# Questions at an antibody interface: an Fv against a cupin domain-containing protein

The target is a cupin domain-containing protein from a Chloroflexota bacterium, and the binder is an antibody Fv with a VH and a VL chain, each numbered sequentially from its first residue.

Target sequence: MTGSNERLETSAWINPRQIAAAANVNGAVWSLTSSDLNMNVVVISADTPIQRHLNREVDVVVIAVAGEGIVLVDEDEYRLNPQEVLVIPVGAWRSVRPAGTSFSYMTIHRRRAGLWPTRKQ

Starting Fv, the first template: VH: QVQLVQSGSEVKKPGASVKVSCKASGYKFKKSTISWVRQAPGQGLEWMGWIHILAGVTKYGNNLQGRVTVTTDTSTATAYMEVRSLTSDDTAVYYCARIGTPQLILTKDVWGQGTLVTVSS VL: DVVMTQSPLSLPVTLGQPASISCRSSQSLVTGDGSNLLNWFQQRPGQSPRRLIYKASERDSGVPDRFSGSGSGTTFTLKISRVEAEDVGIYYCMQNYQWPLTFGQGTKVEIK

The two are predicted to dock like this:
């Protein structure tokens, strides 16, 4: 796994379904963090949903990989099947649970803005 | 307050086209979907079509014979529905609405006030 | 297309008495999590429709508790436990299980 805050030096190639299928645990089972991107492959079960939480900094791309997932965004419910994409905007509350026994998905977002100065020329 | 406000009533001749507008306010238009539903005098509701505003993806009712086009203008937060080759059978009240889809379960629906389109020779 | 069939199409009712409307779908509306994607709408005279019930049995916020939905698979029921004058109108079921979205024919509820 690449370390955080590093520029990618080479291409990264993965098959998220193979990664999720090989996982022995729930949660983020693969991650990539670079100066520009955060990516995760996540596996959850009915017993380990992603609890309701807020992201104040970035939009998040969610790509369903295996199983059907139920994603609440604020108060609306999105039902995701493999190959479907949901973009969750910054500032929205979200939670994720499987519709059945398990759900695997990938998240992608830009690196969170930190101390970047705002400049005008 | 969430609102859908539609354009005013129209009278058309057979063979003409009509384009009904639906302006959204009180929520982020780009994050939403819009369905169009019509109701002929004394008749039931007929779902005509749907658009995912951000993606531009559309679905249509199978009985419309390709005469219906739904579009959006995100700069004005407005959805449009056009019916071509009008006949007297197209006389109806046309509604825009935010209603559930196979992929999206809404906590609350929203309906426009309806637009009467009368097709007479 | 999923065909939605309502009965009765006309339902005269007595104020204060219960009313029941049936809806049948030509195929199952059950999803992978056991939810039924069936909605009930009310259209009062001269007004736009509004949703009363979603997922077959979930009542929308602000809908009186005298309205209840039930059923699963292909058979669904809307009940009004005690009809009030404001309940006059046309009631529609609609499925959002698959495209295209389809409505039942409507049930006109009127006071005897």
């Amino acid at each position: 796994m690449t370390g955080s805050n590093e520029r990618l030096e080479t291409s990264a190639w993965i098959n998220p379904r193979q990664i999720a299928a090989a996982a022995n645990v729930n949660g983020a089972v693969w991650s990539l963090t670079s100066s520009d991107l955060n990516m995760n492959v996540v596996v959850i079960s009915a017993d380990t949903p992603i609890q309701r939480h807020l992201n104040r900094e970035v939009d998040v791309v969610v790509i369903a990989v295996a199983g059907e997932g139920i994603v609440l965004v604020d108060e609306d419910e999105y039902r995701l099947n493999p190959q479907e994409v949901l973009v969750i905007p910054v500032g929205a509350w979200r939670s994720v649970r499987p519709a059945g026994t398990s759900f695997s998905y990938m998240t992608i977002h830009r690196r969170r803005a930190g101390l970047w100065p705002t400049r005008k020329q | 307050q969430v609102q859908l406000v539609q354009s005013g009533s129209e009278v058309k001749k057979p063979g003409a086209s009509v384009k009904v507008s639906c302006k959204a306010s009180g929520y982020k238009f780009k994050k939403s979907t819009i369905s169009w539903v019509r109701q002929a005098p004394g008749q039931g509701l007929e779902w005509m079509g749907w658009i995912h505003i951000l993606a531009g993806v559309t679905k249509y009712g199978n009985n419309l014979q390709g005469r219906v086009t739904v579009t959006t203008d995100t700069s004005t937060a407005t959805a449009y529905m056009e019916v071509r080759s009008l006949t007297s059978d197209d006389t109806a009240v046309y509604y825009c609405a935010r209603i559930g889809t196979p992929q999206l379960i809404l906590t609350k629906d929203v309906w426009g006030q309806g637009t009467l389109v009368t097709v007479s020779s | 297309d999923v065909v939605m069939t309502q009965s009765p199409l006309s339902l005269p009712v007595t104020l204060g008495q219960p009313a029941s409307i049936s809806c049948r779908s030509s195929q199952s509306l059950v999803t992978g999590d056991g939810s039924n994607l069936l909605n009930w709408f009310q259209q009062r005279p001269g007004q736009s429709p509004r949703r009363l019930i979603y997922k077959a049995s979930e009542r929308d916020s602000g809908v009186p508790d005298r309205f209840s939905g039930s059923g699963s698979g292909t058979t669904f029921t809307l009940k009004i436990s005690r009809v009030e004058a404001e309940d006059v109108g046309i009631y529609y079921c609609m499925q959002n299980y698959q495209w295209p979205l389809t409505f039942g024919q409507g049930t006109k509820v009127e006071i005897k």

Every structure and every binding effect described here comes from computational prediction; nothing was measured experimentally.

## CDR-L1 of the light chain

What happens when VL Gly32, in CDR-L1, undergoes the substitution Gly32→Leu?

The mutant is predicted to bind more tightly than the template. Gly32 has no side chain to offer and makes only marginal contact with target Glu68 and Ala99. Leu32 packs against target Ala99 and Gly100. A plausible reason is that a nonpolar side chain adds buried surface beside small target residues. Leu32 is carried forward into the template.

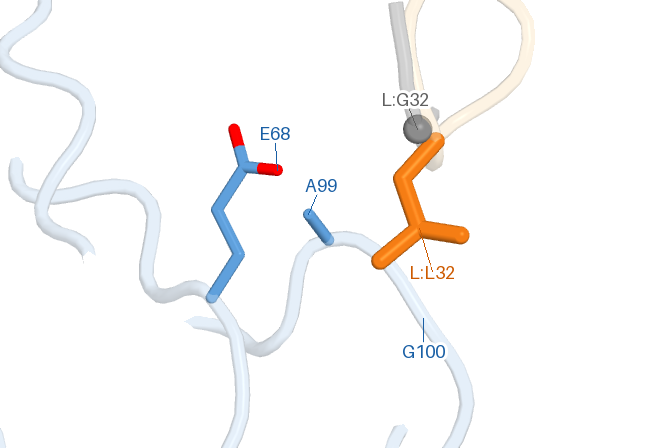
VL Gly32→Leu near target Glu68, Ala99 and Gly100, with the old side chain in gray, the new one in orange and the target's residues in blue. Only one of the repeated predictions is pictured each time, with dashes for its possible hydrogen bonds; the discussion ignores those that don't recur across predictions.

## The heavy-chain loops

How does CDR-H3 respond to the paired substitution VH Pro102→Gln/Ile105→Tyr?

Predicted affinity falls sharply, and the template stays as it is. In the template, Pro102 lies at the edge of the interface, with slight contact to target Arg79. Ile105 is more deeply involved: its backbone pairs with the backbone of target Glu77 through hydrogen bonding, and its side chain packs on the same residue. For the mutant, the prediction gives no reliable placement of either new residue, so there are no new contacts to compare. Exchanging nonpolar Ile for larger, partly polar Tyr may disturb this segment, but the two substitutions arrive together and neither can be blamed alone.

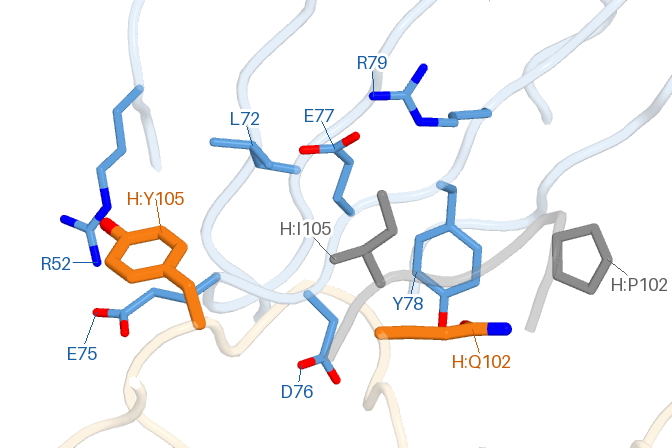
VH Pro102→Gln/Ile105→Tyr, with the mutant laid onto the template's pose, near target Glu77, Tyr78 and Arg79.

Does the charge at VH position 28, in CDR-H1, matter when the substitution is Lys28→Thr?

The substitution is predicted to be tolerated, with affinity about level, and the template is kept. Neither Lys28 nor Thr28 has a lasting contact with the target. Losing a positive charge here probably costs little because nothing on the target depends on it.

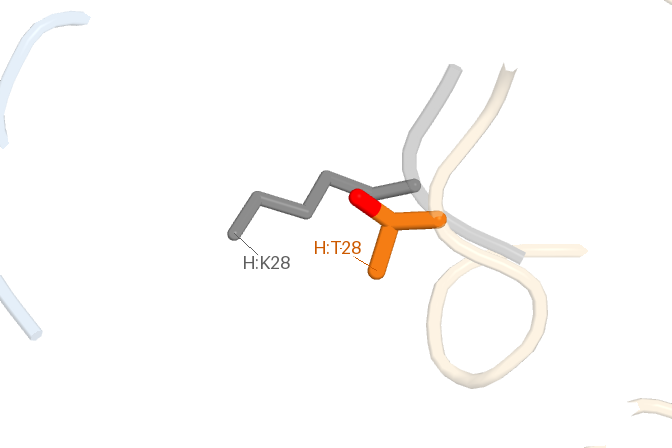
VH Lys28→Thr, with no target residue close enough to be drawn.

What does the pair VH Lys31→Tyr/Val57→Leu do, with one change in CDR-H1 and the other in CDR-H2?

This mutant is predicted to be advantageous, and both substitutions enter the template. The contacts do not explain why. Lys31 grazes target Pro89, whereas Tyr31 has no lasting contact; position 57 has none before or after. The gain belongs to the pair, since neither change is examined separately.

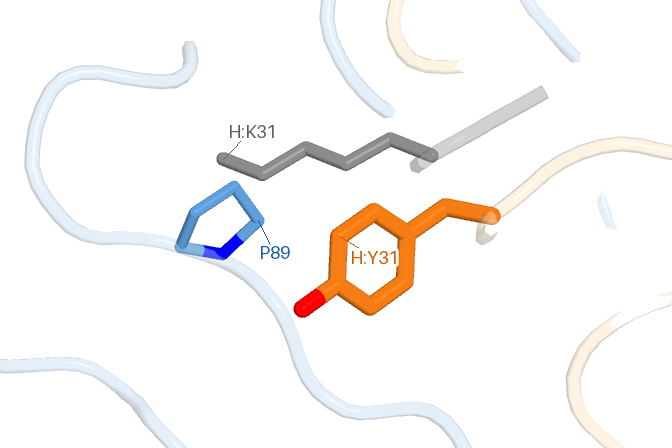
VH Lys31→Tyr near target Pro89.

And at the far end of CDR-H3, what follows from VH Asp109→Thr?

Predicted affinity rises, and Thr109 joins the template. Neither Asp109 nor Thr109 touches the target in a lasting way, so the contacts again leave the result unexplained. The clearest chemical difference is the loss of a negative charge, but whether that produces the gain remains open.

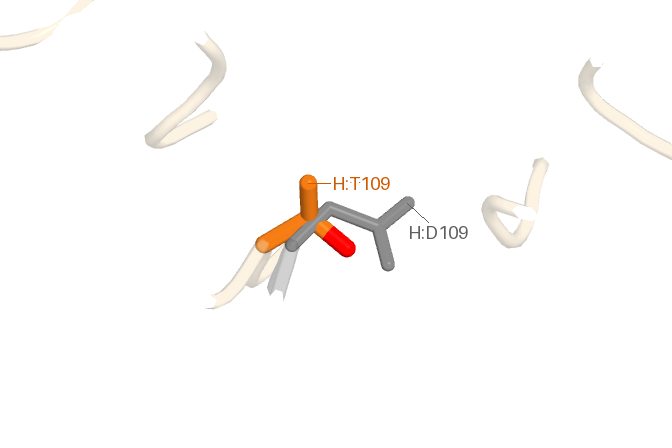
VH Asp109→Thr, with no target residue close enough to be drawn.

## CDR-L1 and CDR-L2 facing the charged strands

What becomes of CDR-L1 when two neighbours change together, as VL Leu32→Tyr/Asp33→Met?

The mutant is predicted to be strongly damaging, so the template keeps Leu32 and Asp33. In the template, Leu32 packs on target Glu68 and Ala99. Asp33 forms a salt bridge with target Arg97, packs on Ile70 and Ala99, and shares a backbone-to-backbone hydrogen bond with Ala99, although it also sits near the like charge of Glu77. Tyr32 packs on Ala99 and Gly100. Met33 keeps the backbone bond and packs on the same two residues, but it is uncharged and cannot replace the salt bridge. That loss is a likely contributor, though the pair does not reveal each substitution's share.

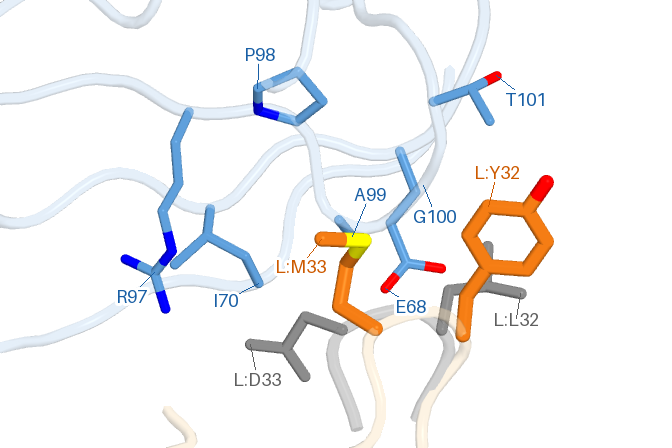
VL Leu32→Tyr/Asp33→Met near target Glu68, Ile70, Arg97, Ala99 and Gly100.

Can a purely nonpolar side chain serve in CDR-L2, as in VL Lys55→Ile?

Predicted affinity drops by a large margin, and Lys55 stays. Lys55 forms a salt bridge with target Glu77, while also lying near the like charge of target Arg97. Ile55 has no lasting contact with the target. The simplest inference is that an uncharged, nonpolar side chain leaves Glu77 without its positive partner. Relief from the nearby Arg97 evidently does not make up for this in the prediction.

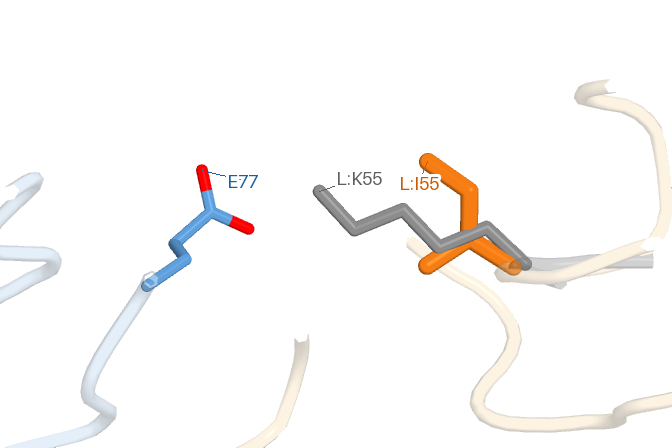
VL Lys55→Ile near target Glu77.

What if the same position receives an aromatic residue that can still form hydrogen bonds, through VL Lys55→Tyr?

The mutant is predicted to bind more weakly, a plain loss, and the template does not change. Tyr55 does engage target Glu77, packing on it and forming a hydrogen bond. Yet the salt bridge is gone, and nearby VL Leu32 no longer packs on target Glu68, nor VL Asp33 on Ile70. A neutral hydrogen bond is probably a poorer answer to a negative Glu than a full positive charge.

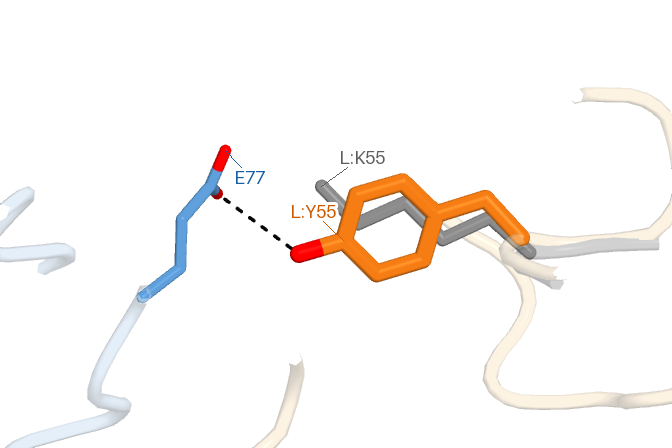
VL Lys55→Tyr near target Glu77.

## CDR-H3 and the light-chain loops beside it

How does CDR-H3 fare with a large aromatic and a polar residue, as VH Pro102→Trp/Leu104→Asn?

Predicted affinity falls heavily, and the template is retained. Trp102 gains little despite its size, making the same slight contact with target Arg79 as Pro102. Leu104 packs on target Asp76 and Tyr78; Asn104 keeps only Tyr78. Elsewhere, VH Leu106 loses its backbone pairing with Glu77 and VH Thr107 its hydrogen bond to Asp76, while VL Asp33 gains a salt bridge with Arg79. Polar Asn is likely a poorer packing partner than Leu, but the paired change prevents a firm assignment.

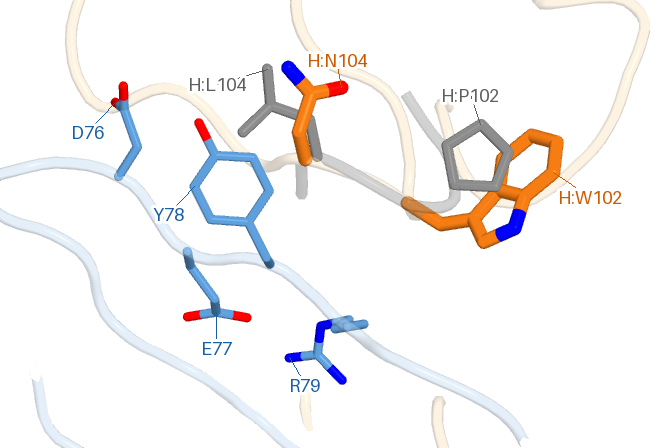
VH Pro102→Trp/Leu104→Asn near target Asp76, Glu77, Tyr78 and Arg79.

Is there room for longer side chains in both chains at once, with VH Thr107→Arg in CDR-H3 and VL Thr31→Gln in CDR-L1?

The pair is predicted to be tolerated, with no clear gain or loss, so the template stands. Thr107 has a hydrogen bond to target Asp76. Arg107 instead packs on Glu75 and bonds to Asp76 through its own backbone. Gln31 packs on target Arg79, just as Thr31 does. VH Leu106 loses its backbone pairing with Glu77, but VL Asp33 gains a salt bridge with Arg79 and VL Ser35 a hydrogen bond to it. Positive Arg suits an acidic patch, and the exchanged contacts may roughly balance.

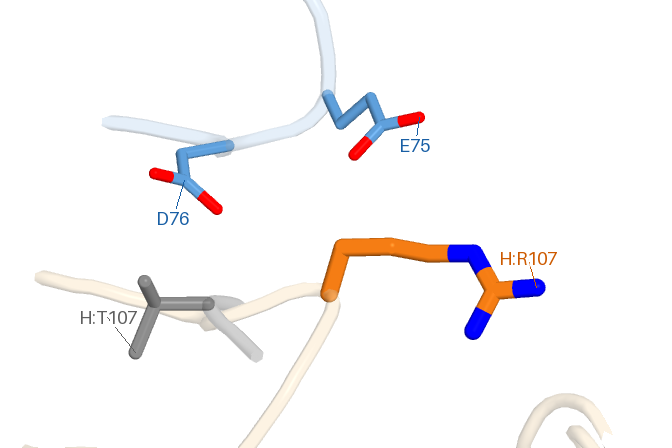
VH Thr107→Arg near target Glu75 and Asp76.

What follows when one central residue in each chain changes, as VH Leu104→Thr/VL Asp33→Val?

The mutant is predicted to be severely damaging, and neither substitution is kept. The template has Leu104 packing on target Asp76 and Tyr78, and Asp33 bridging to Arg97 while packing on Ile70 and Ala99. The prediction cannot place Thr104 or Val33 with confidence, so their contacts are unknown. The pair gives up nonpolar bulk at one site and a negative charge at the other, either of which could matter; this mutant cannot separate them.

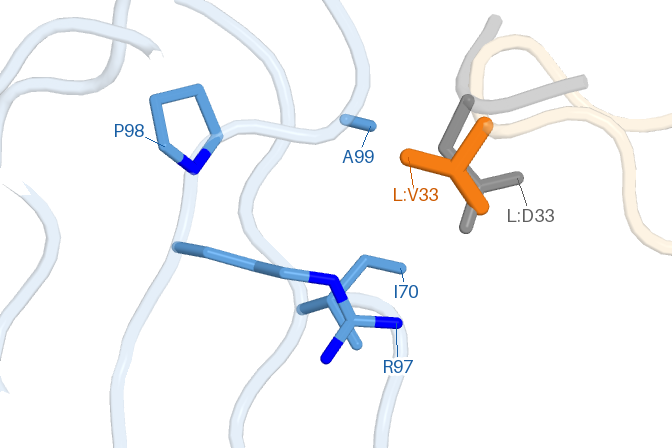
VL Asp33→Val near target Ile70, Arg97 and Ala99.

## CDR-L3 and the end of CDR-H3

Does CDR-L3 notice a ring in place of an amide, as in VL Asn96→His?

Predicted affinity holds steady, and the template keeps Asn96. Neither residue has a lasting target contact of its own. Next to it, VL Tyr97 loses a hydrogen bond from its backbone to target Arg79, while VL Asp33 moves out of range of the like charge on Glu77. One loss and one relief may offset each other.

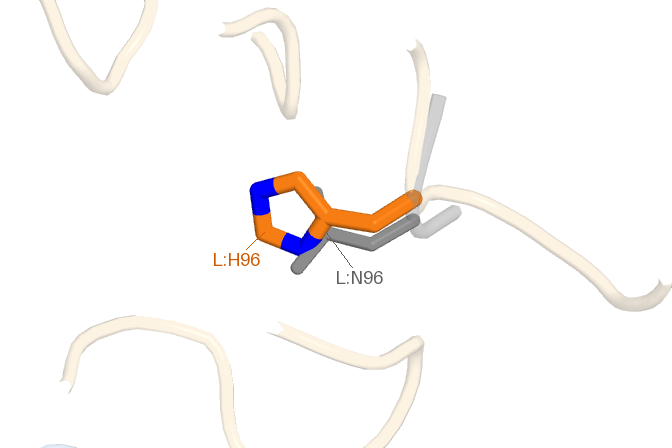
VL Asn96→His, with no target residue close enough to be drawn.

What does exchanging one positive side chain for another do in CDR-H3, as VH Lys108→Arg?

It is predicted to be neutral, leaving the template unchanged. Both Lys108 and Arg108 make only peripheral contact with target Asp76. The positive charge is preserved, which fits the absence of any clear effect.

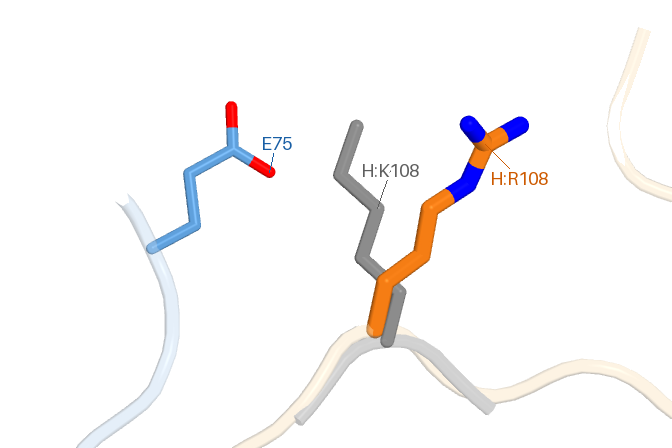
VH Lys108→Arg near target Glu75.

Can CDR-H3 accept more nonpolar bulk, through VH Leu104→Phe/Thr107→Leu?

The mutant is predicted to bind much more weakly, and the template is kept. Leu104 packs on target Asp76 and Tyr78, while Thr107 has a hydrogen bond to Asp76. No trustworthy position emerges for Phe104 or Leu107. Leu107 cannot form a side-chain hydrogen bond, and Phe104 is bulkier than Leu; either fact may contribute, without a way to apportion the loss.

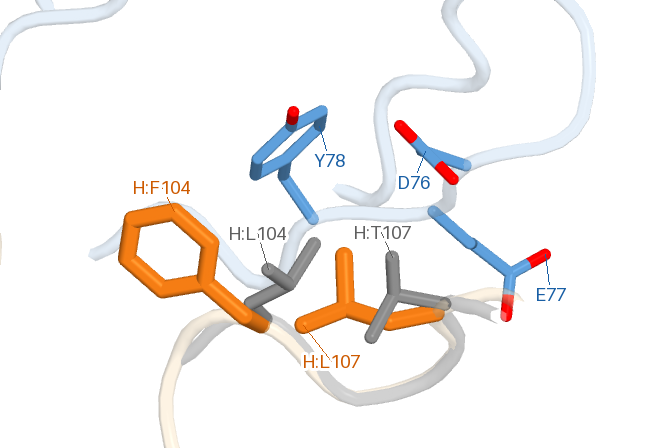
VH Leu104→Phe/Thr107→Leu near target Asp76, Glu77 and Tyr78.

## Supporting positions in both chains

How much depends on VL Leu37, at the margin of the interface in CDR-L1, when it becomes Gly?

Predicted affinity falls plainly, so Leu37 remains. Its direct contact is minor, a light touch on target Arg79, and Gly37 has none. The wider pattern shifts more: VH Leu104 stops packing on Asp76, VH Ile105 stops packing on Arg79, and VH Leu106 loses its backbone pairing with Glu77. New hydrogen bonds from VH Thr107 to Asp76 and VL Thr31 to Arg79 do not compensate in the prediction. Removing a nonpolar side chain may weaken support for neighbouring residues.

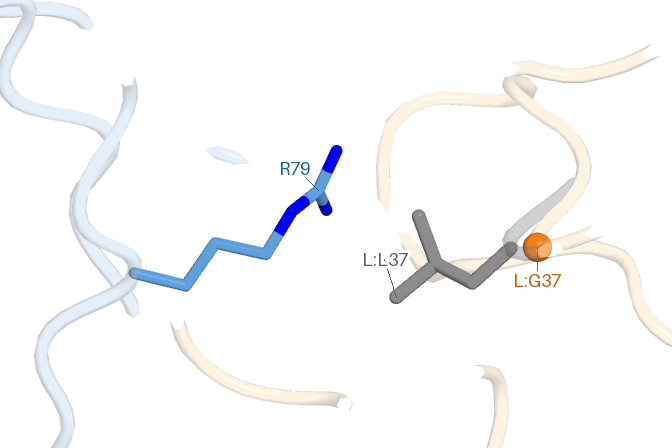
VL Leu37→Gly near target Arg79.

What changes with VH Ala55→Thr/Leu106→Val, one substitution in CDR-H2 and one in CDR-H3?

The pair is predicted to be damaging, to a plain rather than large degree, and the template is not updated. Position 55 has no lasting target contact in either form. Leu106 pairs with target Glu77, backbone to backbone; Val106 loses that and only skims Asp76. VH Leu104 also loses its packing on Asp76, and VL Leu32 its packing on Glu68. Smaller Val may fill this spot less well, but the contribution of Thr55 is not isolated.

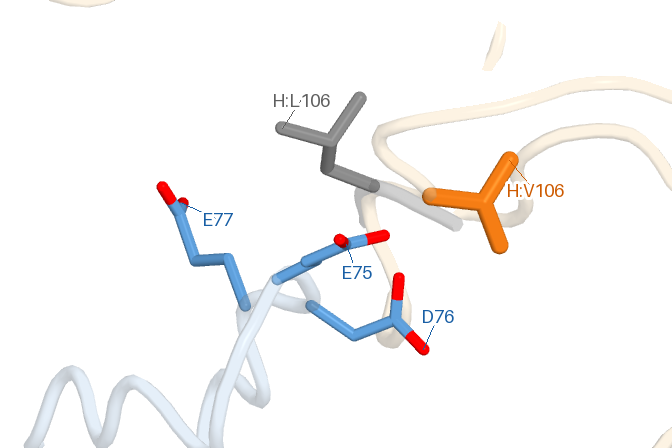
VH Leu106→Val near target Glu75, Asp76 and Glu77.

And what does VL Leu32→Tyr do in CDR-L1 with Asp33 left in place?

By itself, this substitution is predicted to be strongly damaging, and Leu32 stays. Tyr32 still packs on target Ala99 and Gly100, but the packing on Glu68 is lost. Around it, VL Thr31 no longer packs on Arg79, nor VL Asp33 on Ile70. The larger, partly polar aromatic side chain probably fits less well than compact Leu.

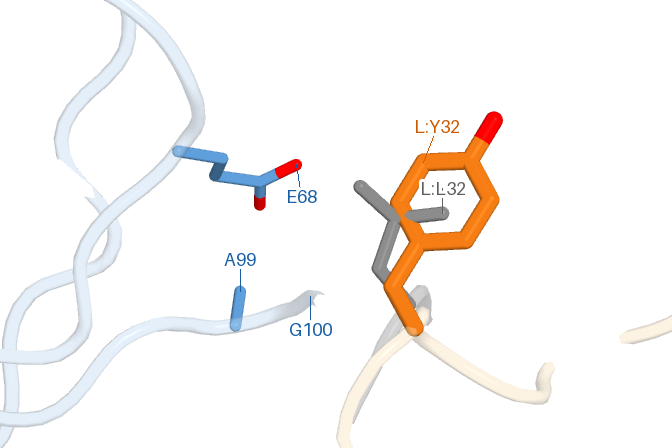
VL Leu32→Tyr near target Glu68, Ala99 and Gly100.

## The assembled interface

Which design stands at the end? The best overall is the template carrying VL Gly32→Leu, VH Lys31→Tyr/Val57→Leu and VH Asp109→Thr. It is predicted to bind far more tightly than the starting Fv.

Final Fv: VH: QVQLVQSGSEVKKPGASVKVSCKASGYKFKYSTISWVRQAPGQGLEWMGWIHILAGLTKYGNNLQGRVTVTTDTSTATAYMEVRSLTSDDTAVYYCARIGTPQLILTKTVWGQGTLVTVSS VL: DVVMTQSPLSLPVTLGQPASISCRSSQSLVTLDGSNLLNWFQQRPGQSPRRLIYKASERDSGVPDRFSGSGSGTTFTLKISRVEAEDVGIYYCMQNYQWPLTFGQGTKVEIK

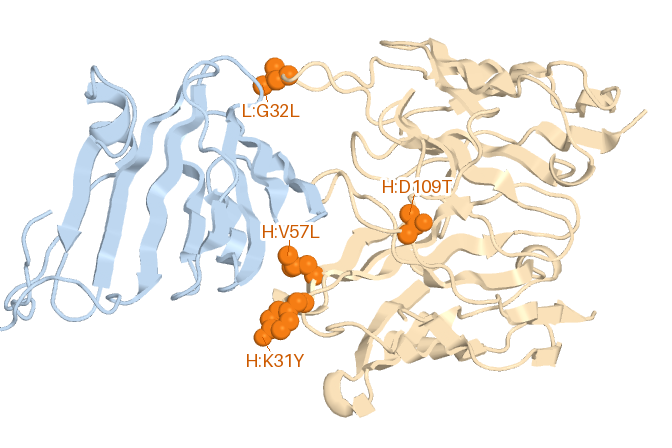
The whole final complex, with the target in pale blue, the binder in pale orange and the side chains that differ from the start as orange spheres.

## What this target wants from a binder

The predictions favor a binder that meets the target's charged strands with matching charges and fills the small gaps between them with compact nonpolar side chains.

In VL, position 55 wants a positive side chain facing target Glu77: Ile is much worse than Lys, and Tyr is worse despite its hydrogen bond. Position 32 favors Leu over both Gly and Tyr, so more bulk is not automatically better. Asp33 is best kept for its salt bridge with Arg97, though its replacements, Met and Val, are seen only alongside other changes. Leu37 deserves keeping even though it hardly meets the target.

In VH, CDR-H3 carries the centre. Leu104 packs on Asp76 and Tyr78, and every mutant with Asn, Thr or Phe there is much weaker, always with a second substitution present. Keeping Ile105 and Leu106 is also the cautious choice, on similarly paired evidence. Position 107 seems more flexible: Arg is tolerated together with VL Gln31, while Leu appears only in a damaging pair.

Positions with little or no direct contact need separate judgment. VH 28 and 108 and VL 96 tolerate the substitutions seen here, yet VH Thr109 and the pair Tyr31/Leu57 are predicted to help for reasons the contacts do not show. What to avoid is clearer: removing the positive charge at VL 55, putting Tyr at VL 32, and disturbing the core of CDR-H3.